# Mutations in a helical minibinder directed at a DUF1264 domain protein

The starting design was an 82-residue minibinder that rested its second and third helices against a DUF1264 domain protein from Dikarya, covering a target helix and the loop leading into it.

Target sequence: MSDIPTDNNNVPGDPRTAKSRVLEGGASMVQDFTPTQQICAHLNAFHVYADDPTRCVEANHYCAHVTEGKILPHLRQCLLYDSTKPNARLLGVEYMITPRLFQTLPPEERKLWHTHEYEVKSGMLIMPAPALVPDAAWDAAETAEMRDIIPLYGKTYHFWQVDRGDQVPLGPPQLMGSFTSDERVRMAHPGGLDGLCQERNERFGTDHRVKAEKRRDIESPETHPDADAMWK

Starting binder sequence: DDDDDDKKKIMKKAKKIVRKMKKLMKKLQNSDDKEEKDQLAKRIVKLLMRLTFLVKKGGNDDELKDILEDAKDEVDEVFAKN

Predicted structure:
């Protein structure tokens, strides 16, 4: 069995020659990374551990939208990272589904899913602004996207409990939920939502309170009682 | 000479993007449909980001930068009123 990159027998500083490096580079440049290129949205929020509501972590969501097929009319699938830096740790994954799909799930499965109402209405959930887009235009596009997101249910698992300081991803996957109220945020952060978001807001040049005001007129969805089971 | 051809292609694409953006902004200003306005807002912002990328690809040429700044100003004005 051959490991890529392959056919190398060089030195000096060798053991990988200029020839060997060229071959590896060539193979990498022709590989198809299409699924990862489908990511079309960056979202930032905080996830709380379903089994320990005193712990939460910031998560950067990189989401693709899956709209193909009549059976799966709208699914979002997100890779989760602990930062926006090149060496960010891959936390886990999240799937978001429509209320229609959620209704088709068995009761035990529904209990794994959380809502997004509080995250949207409170301004906790943001789309970090790209450089060089006027603030008013970005805010309008973000608010439009939040109107699309607020009715969705999410299912989130983290594999790397980065808040423990683990140097590798240890332990079983952890079910994560969303905060559903200011009081529940305070269980994990004594400074509440304002304290939790302070450093994140500074880092992205944003203010969750301004976003909450802009989202005031977004209609809160009716939500299924099985969702957000960690709080019930 | 090769640089001139590439710059010409990039400029042509940039102007096409701007024309599309102006068309969508006019639709947005004339719309009373919240769902339509939401979709137009997302499309306009996407085109502005494409224009930004295209200007960087063109080496931040002064004429391309002017086109981008004019587009950003127009977008800002349209969304500040709505």
């Amino acid at each position: 069995m051959s490991d890529i990159p392959t056919d190398n027998n060089n030195v000096p500083g060798d053991p990988r020659t200029a020839k060997s490096r060229v071959l590896e580079g060539g193979a990498s440049m022709v590989q198809d990374f299409t699924p990862t290129q489908q990511i079309c949205a960056h979202l930032n929020a905080f996830h709380v551990y379903a089994d320990d509501p005193t712990r939460c972590v910031e998560a950067n969501h990189y989401c693709a939208h899956v709209t193909e097929g009549k059976i799966l009319p709208h699914l979002r699938q997100c890779l989760l990272y602990d930062s926006t830096k090149p060496n960010a740790r891959l936390l886990g994954v999240e799937y978001m589904i429509t209320p229609r799909l959620f209704q088709t799930l068995p009761p035990e499965e529904r209990k794994l899913w959380h809502t997004h109402e509080y995250e949207v209405k409170s301004g906790m959930l943001i789309m970090p602004a790209p450089a060089l887009v006027p603030d008013a235009a970005w805010d309008a596009a973000e608010t439009a996207e939040m109107r699309d997101i607020i009715p969705l249910y999410g299912k989130t698992y983290h594999f790397w409990q980065v808040d423990r300081g683990d140097q590798v991803p240890l332990g079983p996957p952890q079910l994560m939920g969303s905060f559903t109220s200011d009081e529940r945020v305070r269980m994990a952060h004594p400074g509440g939502l304002d304290g939790l978001c302070q450093e994140r807001n500074e880092r992205f040049g944003t203010d969750h309170r301004v976003k909450a005001e802009k989202r005031r007129d977004i209609e809160s969805p009716e939500t299924h009682p099985d969702a957000d089971a960690m709080w019930k | 000479d090769d640089d001139d051809d590439d710059k010409k292609k990039i400029m042509k694409k940039a102007k096409k993007i701007v024309r599309k953006m102006k068309k969508l902004m006019k639709k947005l200003q004339n719309s009373d449909d919240k769902e339509e306005k939401d979709q137009l807002a997302k499309r306009i912002v996407k085109l502005l980001m494409r224009l930004t990328f295209l200007v960087k690809k063109g080496g931040n040429d002064d004429e391309l930068k002017d086109i981008l700044e004019d587009a950003k100003d127009e977008v800002d004005e349209v969304f500040a009123k709505n």

On binder helix 2, K34 and D38 lay against target R147, and K42 formed salt bridges with target E145 and D148. Binder A41 and V45 met the alanine-rich face of the target helix, while L48, M49 and T52 reached the loop between P130 and V133. From helix 3, K72 and D76 touched target L132 and P134, and F79 covered the start of the target helix.

All structures and binding outcomes were computed, not measured. Each round began from the working design, meaning the best predicted binder up to that point.

## Round 1: F79H

Binder F79, whose ring lay across target A136, A137 and A140, was changed to histidine. The mutation was predicted to be damaging and was discarded. H79 still reached A136 and A137 but lost A140, although binder K72 gained a hydrogen bond to the backbone of target L132. A surface of alanine methyl groups probably suited phenylalanine better than a smaller, more polar ring.

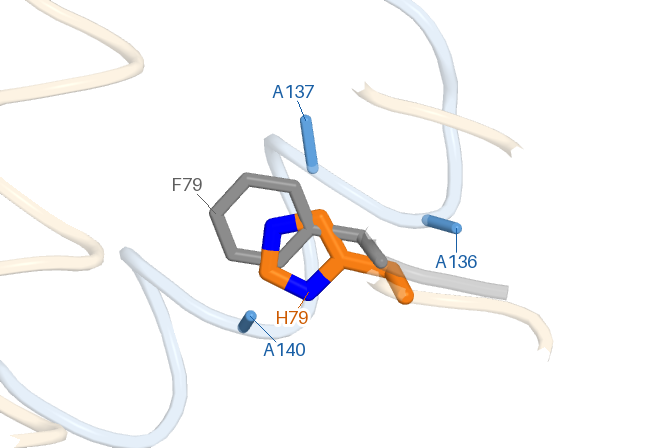
F79H beside target A136, A137 and A140, with the old side chain in gray, the new one in orange and target residues in blue. These views use one predicted model apiece and draw its polar contacts as dashes; only those that persist from model to model count as bonds in the text.

## Round 2: K34R

Arginine replaced K34 of binder helix 2, which sat against the similarly charged target R147. The modelled interaction got stronger, and K34R entered the working design. R34 had the same partner and the same nearby positive charge, so the contacts did not explain the gain. One possibility is that arginine, whose flat guanidinium group spreads its charge and can stack with another, made a better neighbour for R147.

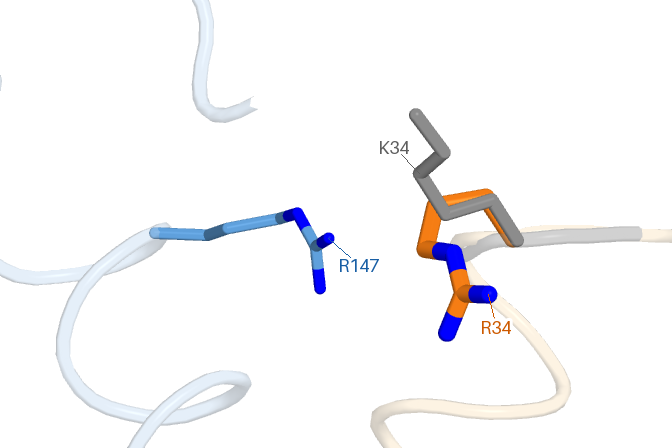
K34R next to target R147, with the old binder superimposed on the new pose.

## Round 3: D38W

Binder D38 touched target A144 and formed a salt bridge with R147. With tryptophan in its place, the design was a far poorer predicted binder, so D38 stayed. The variant could not be placed reliably on the target. Loss of the charge pair and the bulk of the indole ring were both plausible causes.

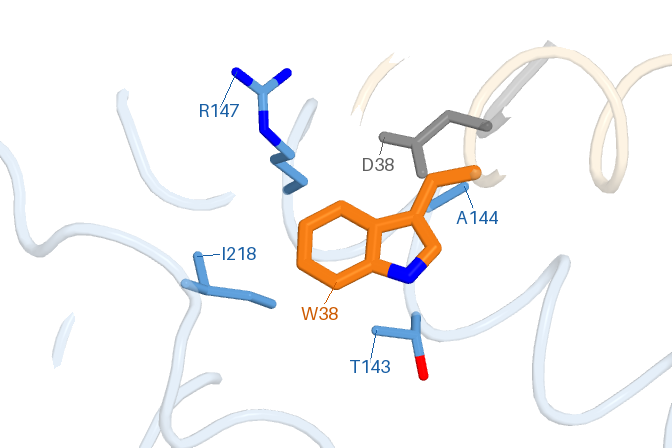
D38W with target T143, A144, R147 and I218.

## Round 4: A41Y

Tyrosine was introduced at binder A41, a helix 2 residue in contact with target A140. This was predicted to be harmful and was not kept. Y41 still met A140, and binder M49 gained contact with target W138, but binder L48 and F79 lost target V133 and A136, respectively. The large ring may have held the helices apart where alanine allowed a close approach.

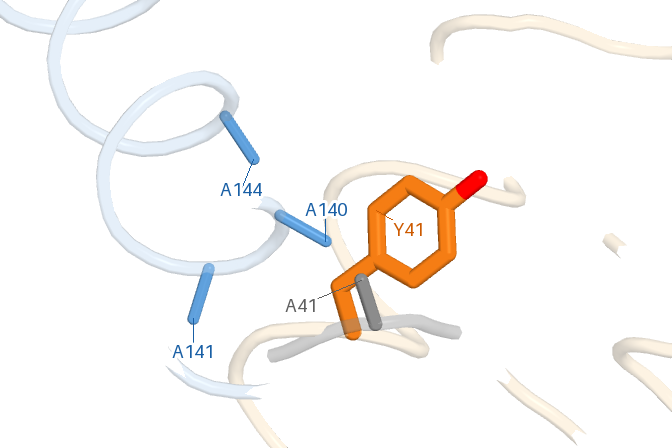
A41Y opposite target A140, A141 and A144.

## Round 5: R34L and D38E

Binder R34, which lay against target R147, became leucine, and D38, which paired with R147 and touched A144, became glutamate. The modelled interaction got much weaker, and both mutations were dropped. L34 made no consistent contact with the target. E38 kept the salt bridge and touched T143 and A144, while binder E35 came against R147. A salt bridge alone thus appeared insufficient, although the cost of removing R34 could not be separated from that of lengthening the acid.

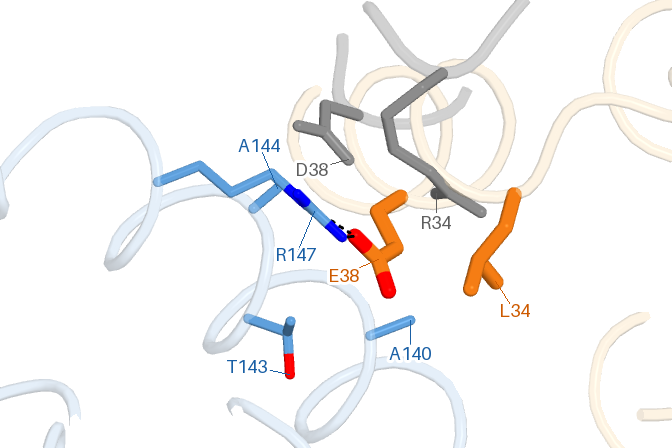
R34L and D38E with target A140, T143, A144 and R147.

## Round 6: T52I

T52 of binder helix 2, resting on L132 in the target loop, was mutated to isoleucine. The change was predicted to be advantageous and joined K34R in the working design. I52 likewise contacted L132, and binder M49 picked up target W138. Isoleucine keeps the β-branched shape of threonine but has an ethyl group in place of the hydroxyl, which probably made it a better match for the nonpolar leucine.

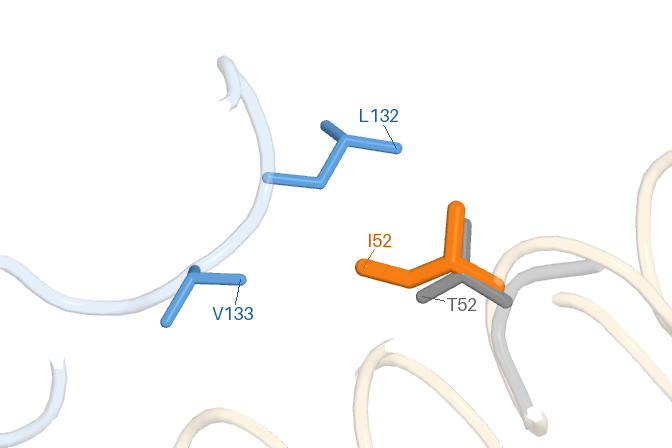
T52I alongside target L132 and V133.

## Round 7: R34K and I52V

Binder R34, beside target R147, was returned to lysine, while I52, on target L132, was shortened to valine. The result was a poorer predicted binder, and the working design retained R34 and I52. Both new residues kept the same partners. Reversing the gain of round 2 probably contributed. Valine may also have covered L132 less fully, but it was not tested alone.

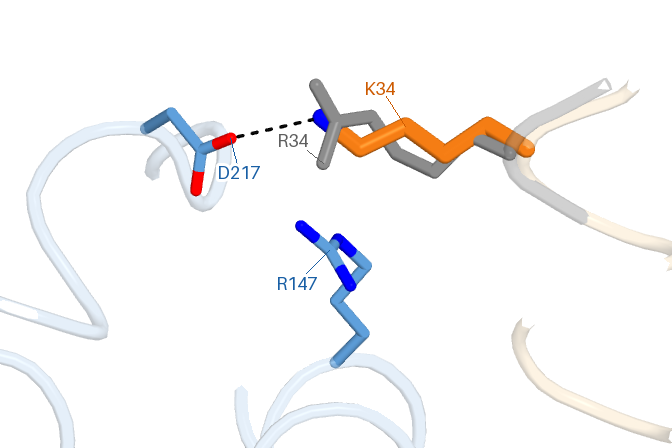
R34K near target R147 and D217.

## Round 8: D76A and A80K

On binder helix 3, D76 contacted target P134, and A80 only grazed A136. Changing them to alanine and lysine, respectively, was predicted to be harmless but offered no advantage, and the pair was not adopted. A76 still touched P134, and K80 remained at the fringe of A136. The contact with proline apparently did not require a carboxylate.

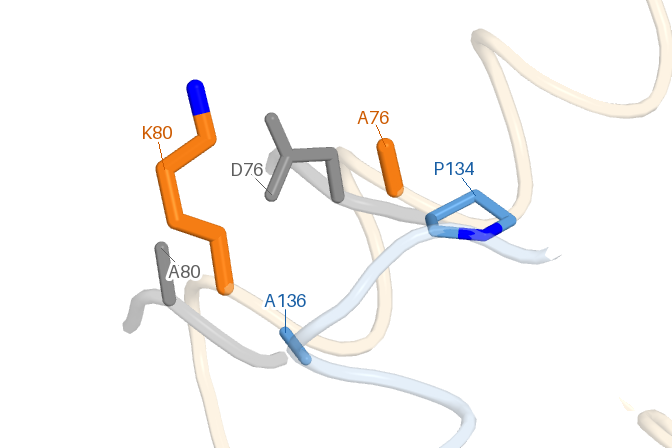
D76A and A80K with target P134 and A136.

## Round 9: D76N

Binder D76, against target P134, was next exchanged for its neutral counterpart, asparagine. The modelled interaction was essentially unchanged, and D76 was retained. N76 stayed on P134, although neighbouring binder V75 lost its contact with that proline. As in round 8, the charge at position 76 seemed to matter little.

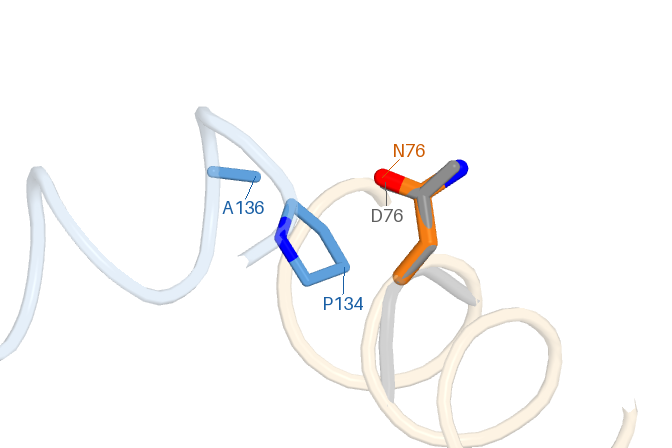
D76N beside target P134 and A136, with the old binder overlaid on the new pose.

## Round 10: D38H

Histidine replaced binder D38, the neighbour of target A144 and salt-bridge partner of R147. The mutation was predicted to be highly damaging and was rejected. H38 touched both residues and hydrogen-bonded to R147, but the salt bridge was gone, as was the contact between binder R34 and R147. A mostly neutral imidazole was probably a poor substitute for a negative charge so close to these arginines.

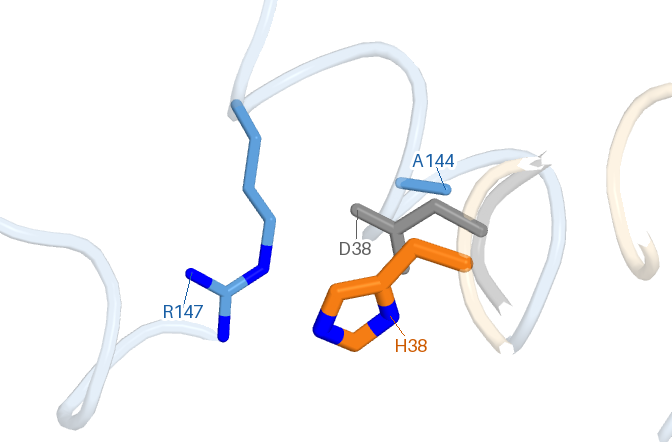
D38H facing target A144 and R147.

## Round 11: V45L

Binder V45 sat in the middle of the interface, against target A137, W138 and A141. When it was changed to leucine, the modelled interaction became far weaker, and valine was kept. L45 retained W138 and A141 but traded A137 for V133. Around it, binder K42 lost target A141, L48 lost V133 and M49 lost W138. These losses suggested that the longer side chain, though still hydrophobic, disturbed the fit along helix 2.

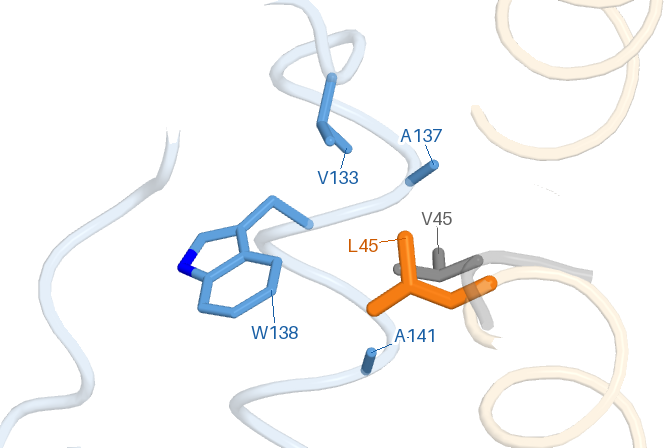
V45L among target V133, A137, W138 and A141.

## Round 12: V45T

The same valine, nestled among target A137, W138 and A141, was replaced by the similarly shaped threonine. This variant was a much poorer predicted binder and was set aside. T45 touched W138 and A141 and hydrogen-bonded to the backbone of A137, while binder V75 lost target P134. The new bond probably failed to repay the cost of moving a hydroxyl from water into a largely nonpolar site.

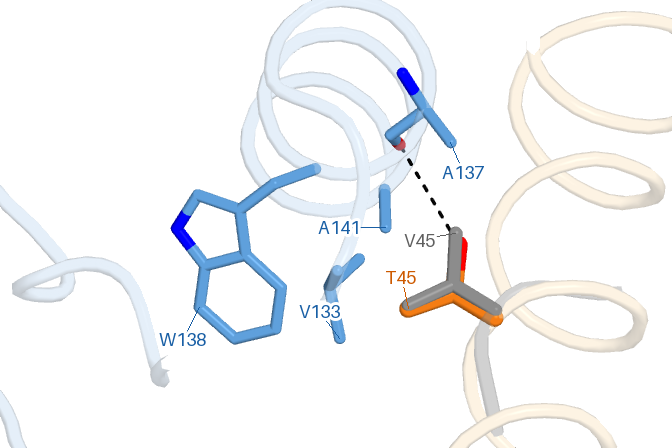
V45T with target V133, A137, W138 and A141, with the old binder aligned to the new pose.

## Round 13: K72M

K72 of binder helix 3, which lay along target L132, was mutated to methionine. The substitution was predicted to be tolerated, with no clear gain, and was not carried forward. M72 maintained the L132 contact, and binder F53 gained one with target V11. Lysine had presumably contributed mainly through its hydrocarbon stem, which methionine could mimic.

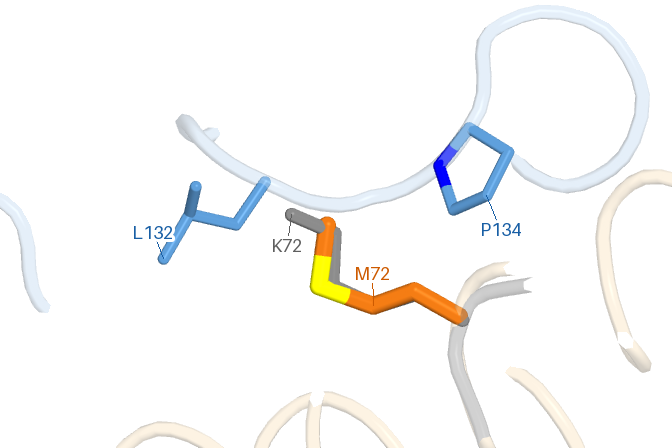
K72M near target L132 and P134, with the old binder superimposed on the new pose.

## Round 14: M49W

Tryptophan was substituted for M49 of binder helix 2, which leaned on target W138. This was predicted to be very harmful, so methionine remained. W49 contacted target P130 instead of W138, and binder V75 lost target P134. The rigid indole probably could not settle against W138 as the slender, flexible methionine had.

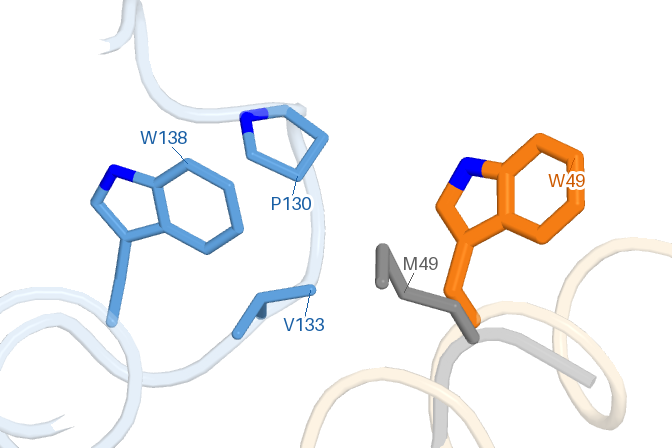
M49W with target P130, V133 and W138.

## Round 15: V45W

Binder V45, in contact with target A137, W138 and A141, was changed to tryptophan. Predicted binding fell sharply, and the mutation was discarded. No dependable arrangement of the complex emerged, so new contacts could not be assigned. A site that had not suited leucine most likely lacked room for an indole.

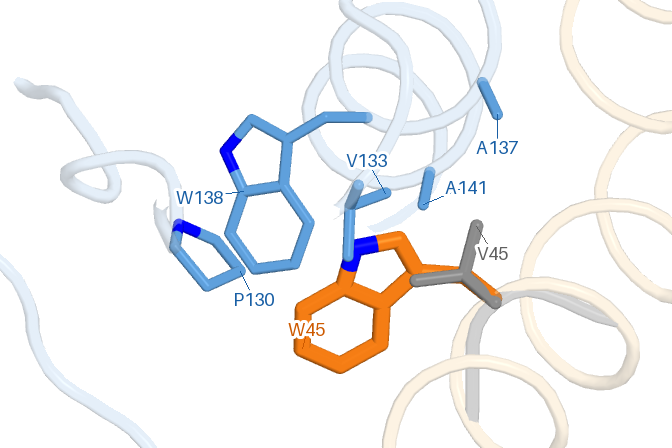
V45W placed on the earlier design's pose, with target P130, V133, A137, W138 and A141.

## Round 16: K46R and K72R

Arginine replaced both binder K46, a helix 2 residue without persistent target contact, and K72, which touched target L132. Together the mutations were predicted to be helpful, and both entered the working design. R46 still did not engage the target consistently. R72 lay against L132 and hydrogen-bonded to its backbone, and binder M49 gained contact with target P130. The hydrogen bond was a plausible source of the improvement, since loops often expose backbone carbonyls, but neither mutation was tested alone.

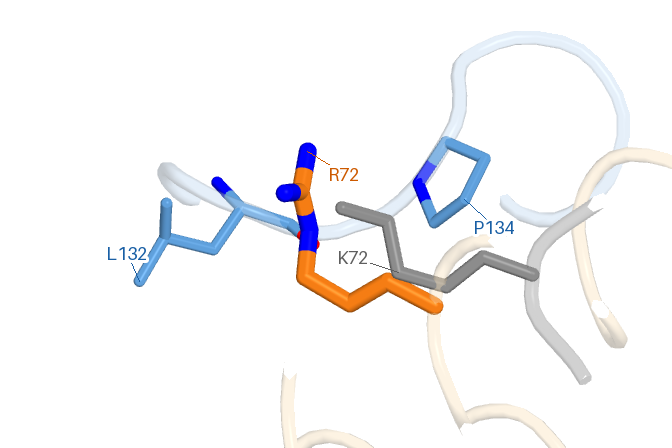
K72R beside target L132 and P134.

## Final design: K34R, K46R, T52I and K72R

The design from round 16 was the best overall. It was a far better predicted binder than the starting design, and its interface was modelled with confidence.

Final binder sequence: DDDDDDKKKIMKKAKKIVRKMKKLMKKLQNSDDREEKDQLAKRIVRLLMRLIFLVKKGGNDDELKDILEDARDEVDEVFAKN

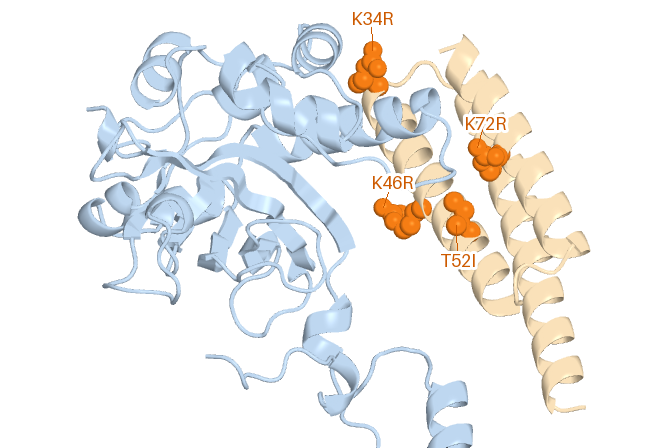
The whole final complex, with the target in pale blue, the binder in pale orange and the side chains that differ from the start as orange spheres.

## What this target wants from a binder

The predictions favored a closely fitted nonpolar centre. Binder position 45 was best served by valine against target A137, W138 and A141, as both larger and more polar replacements were very costly. Around it, they favored a small alanine at 41, a flexible methionine at 49 and phenylalanine at 79 over the target's alanines.

At target R147, the preferred binder residues were aspartate at 38 and arginine at 34. Binder K42 kept its salt bridges to target E145 and D148, and L48 its contact with V133, although neither was varied. At target L132, the predictions favored isoleucine at binder position 52 and a long side chain at 72, with the best result coming from a backbone-bonding R72 accompanied by R46. Position 76 was permissive.

The modelled results argued against bulky aromatics at 38, 41, 45 and 49, and against giving up the salt bridge at 38 or the nonpolar fit at 45 in exchange for a hydrogen bond.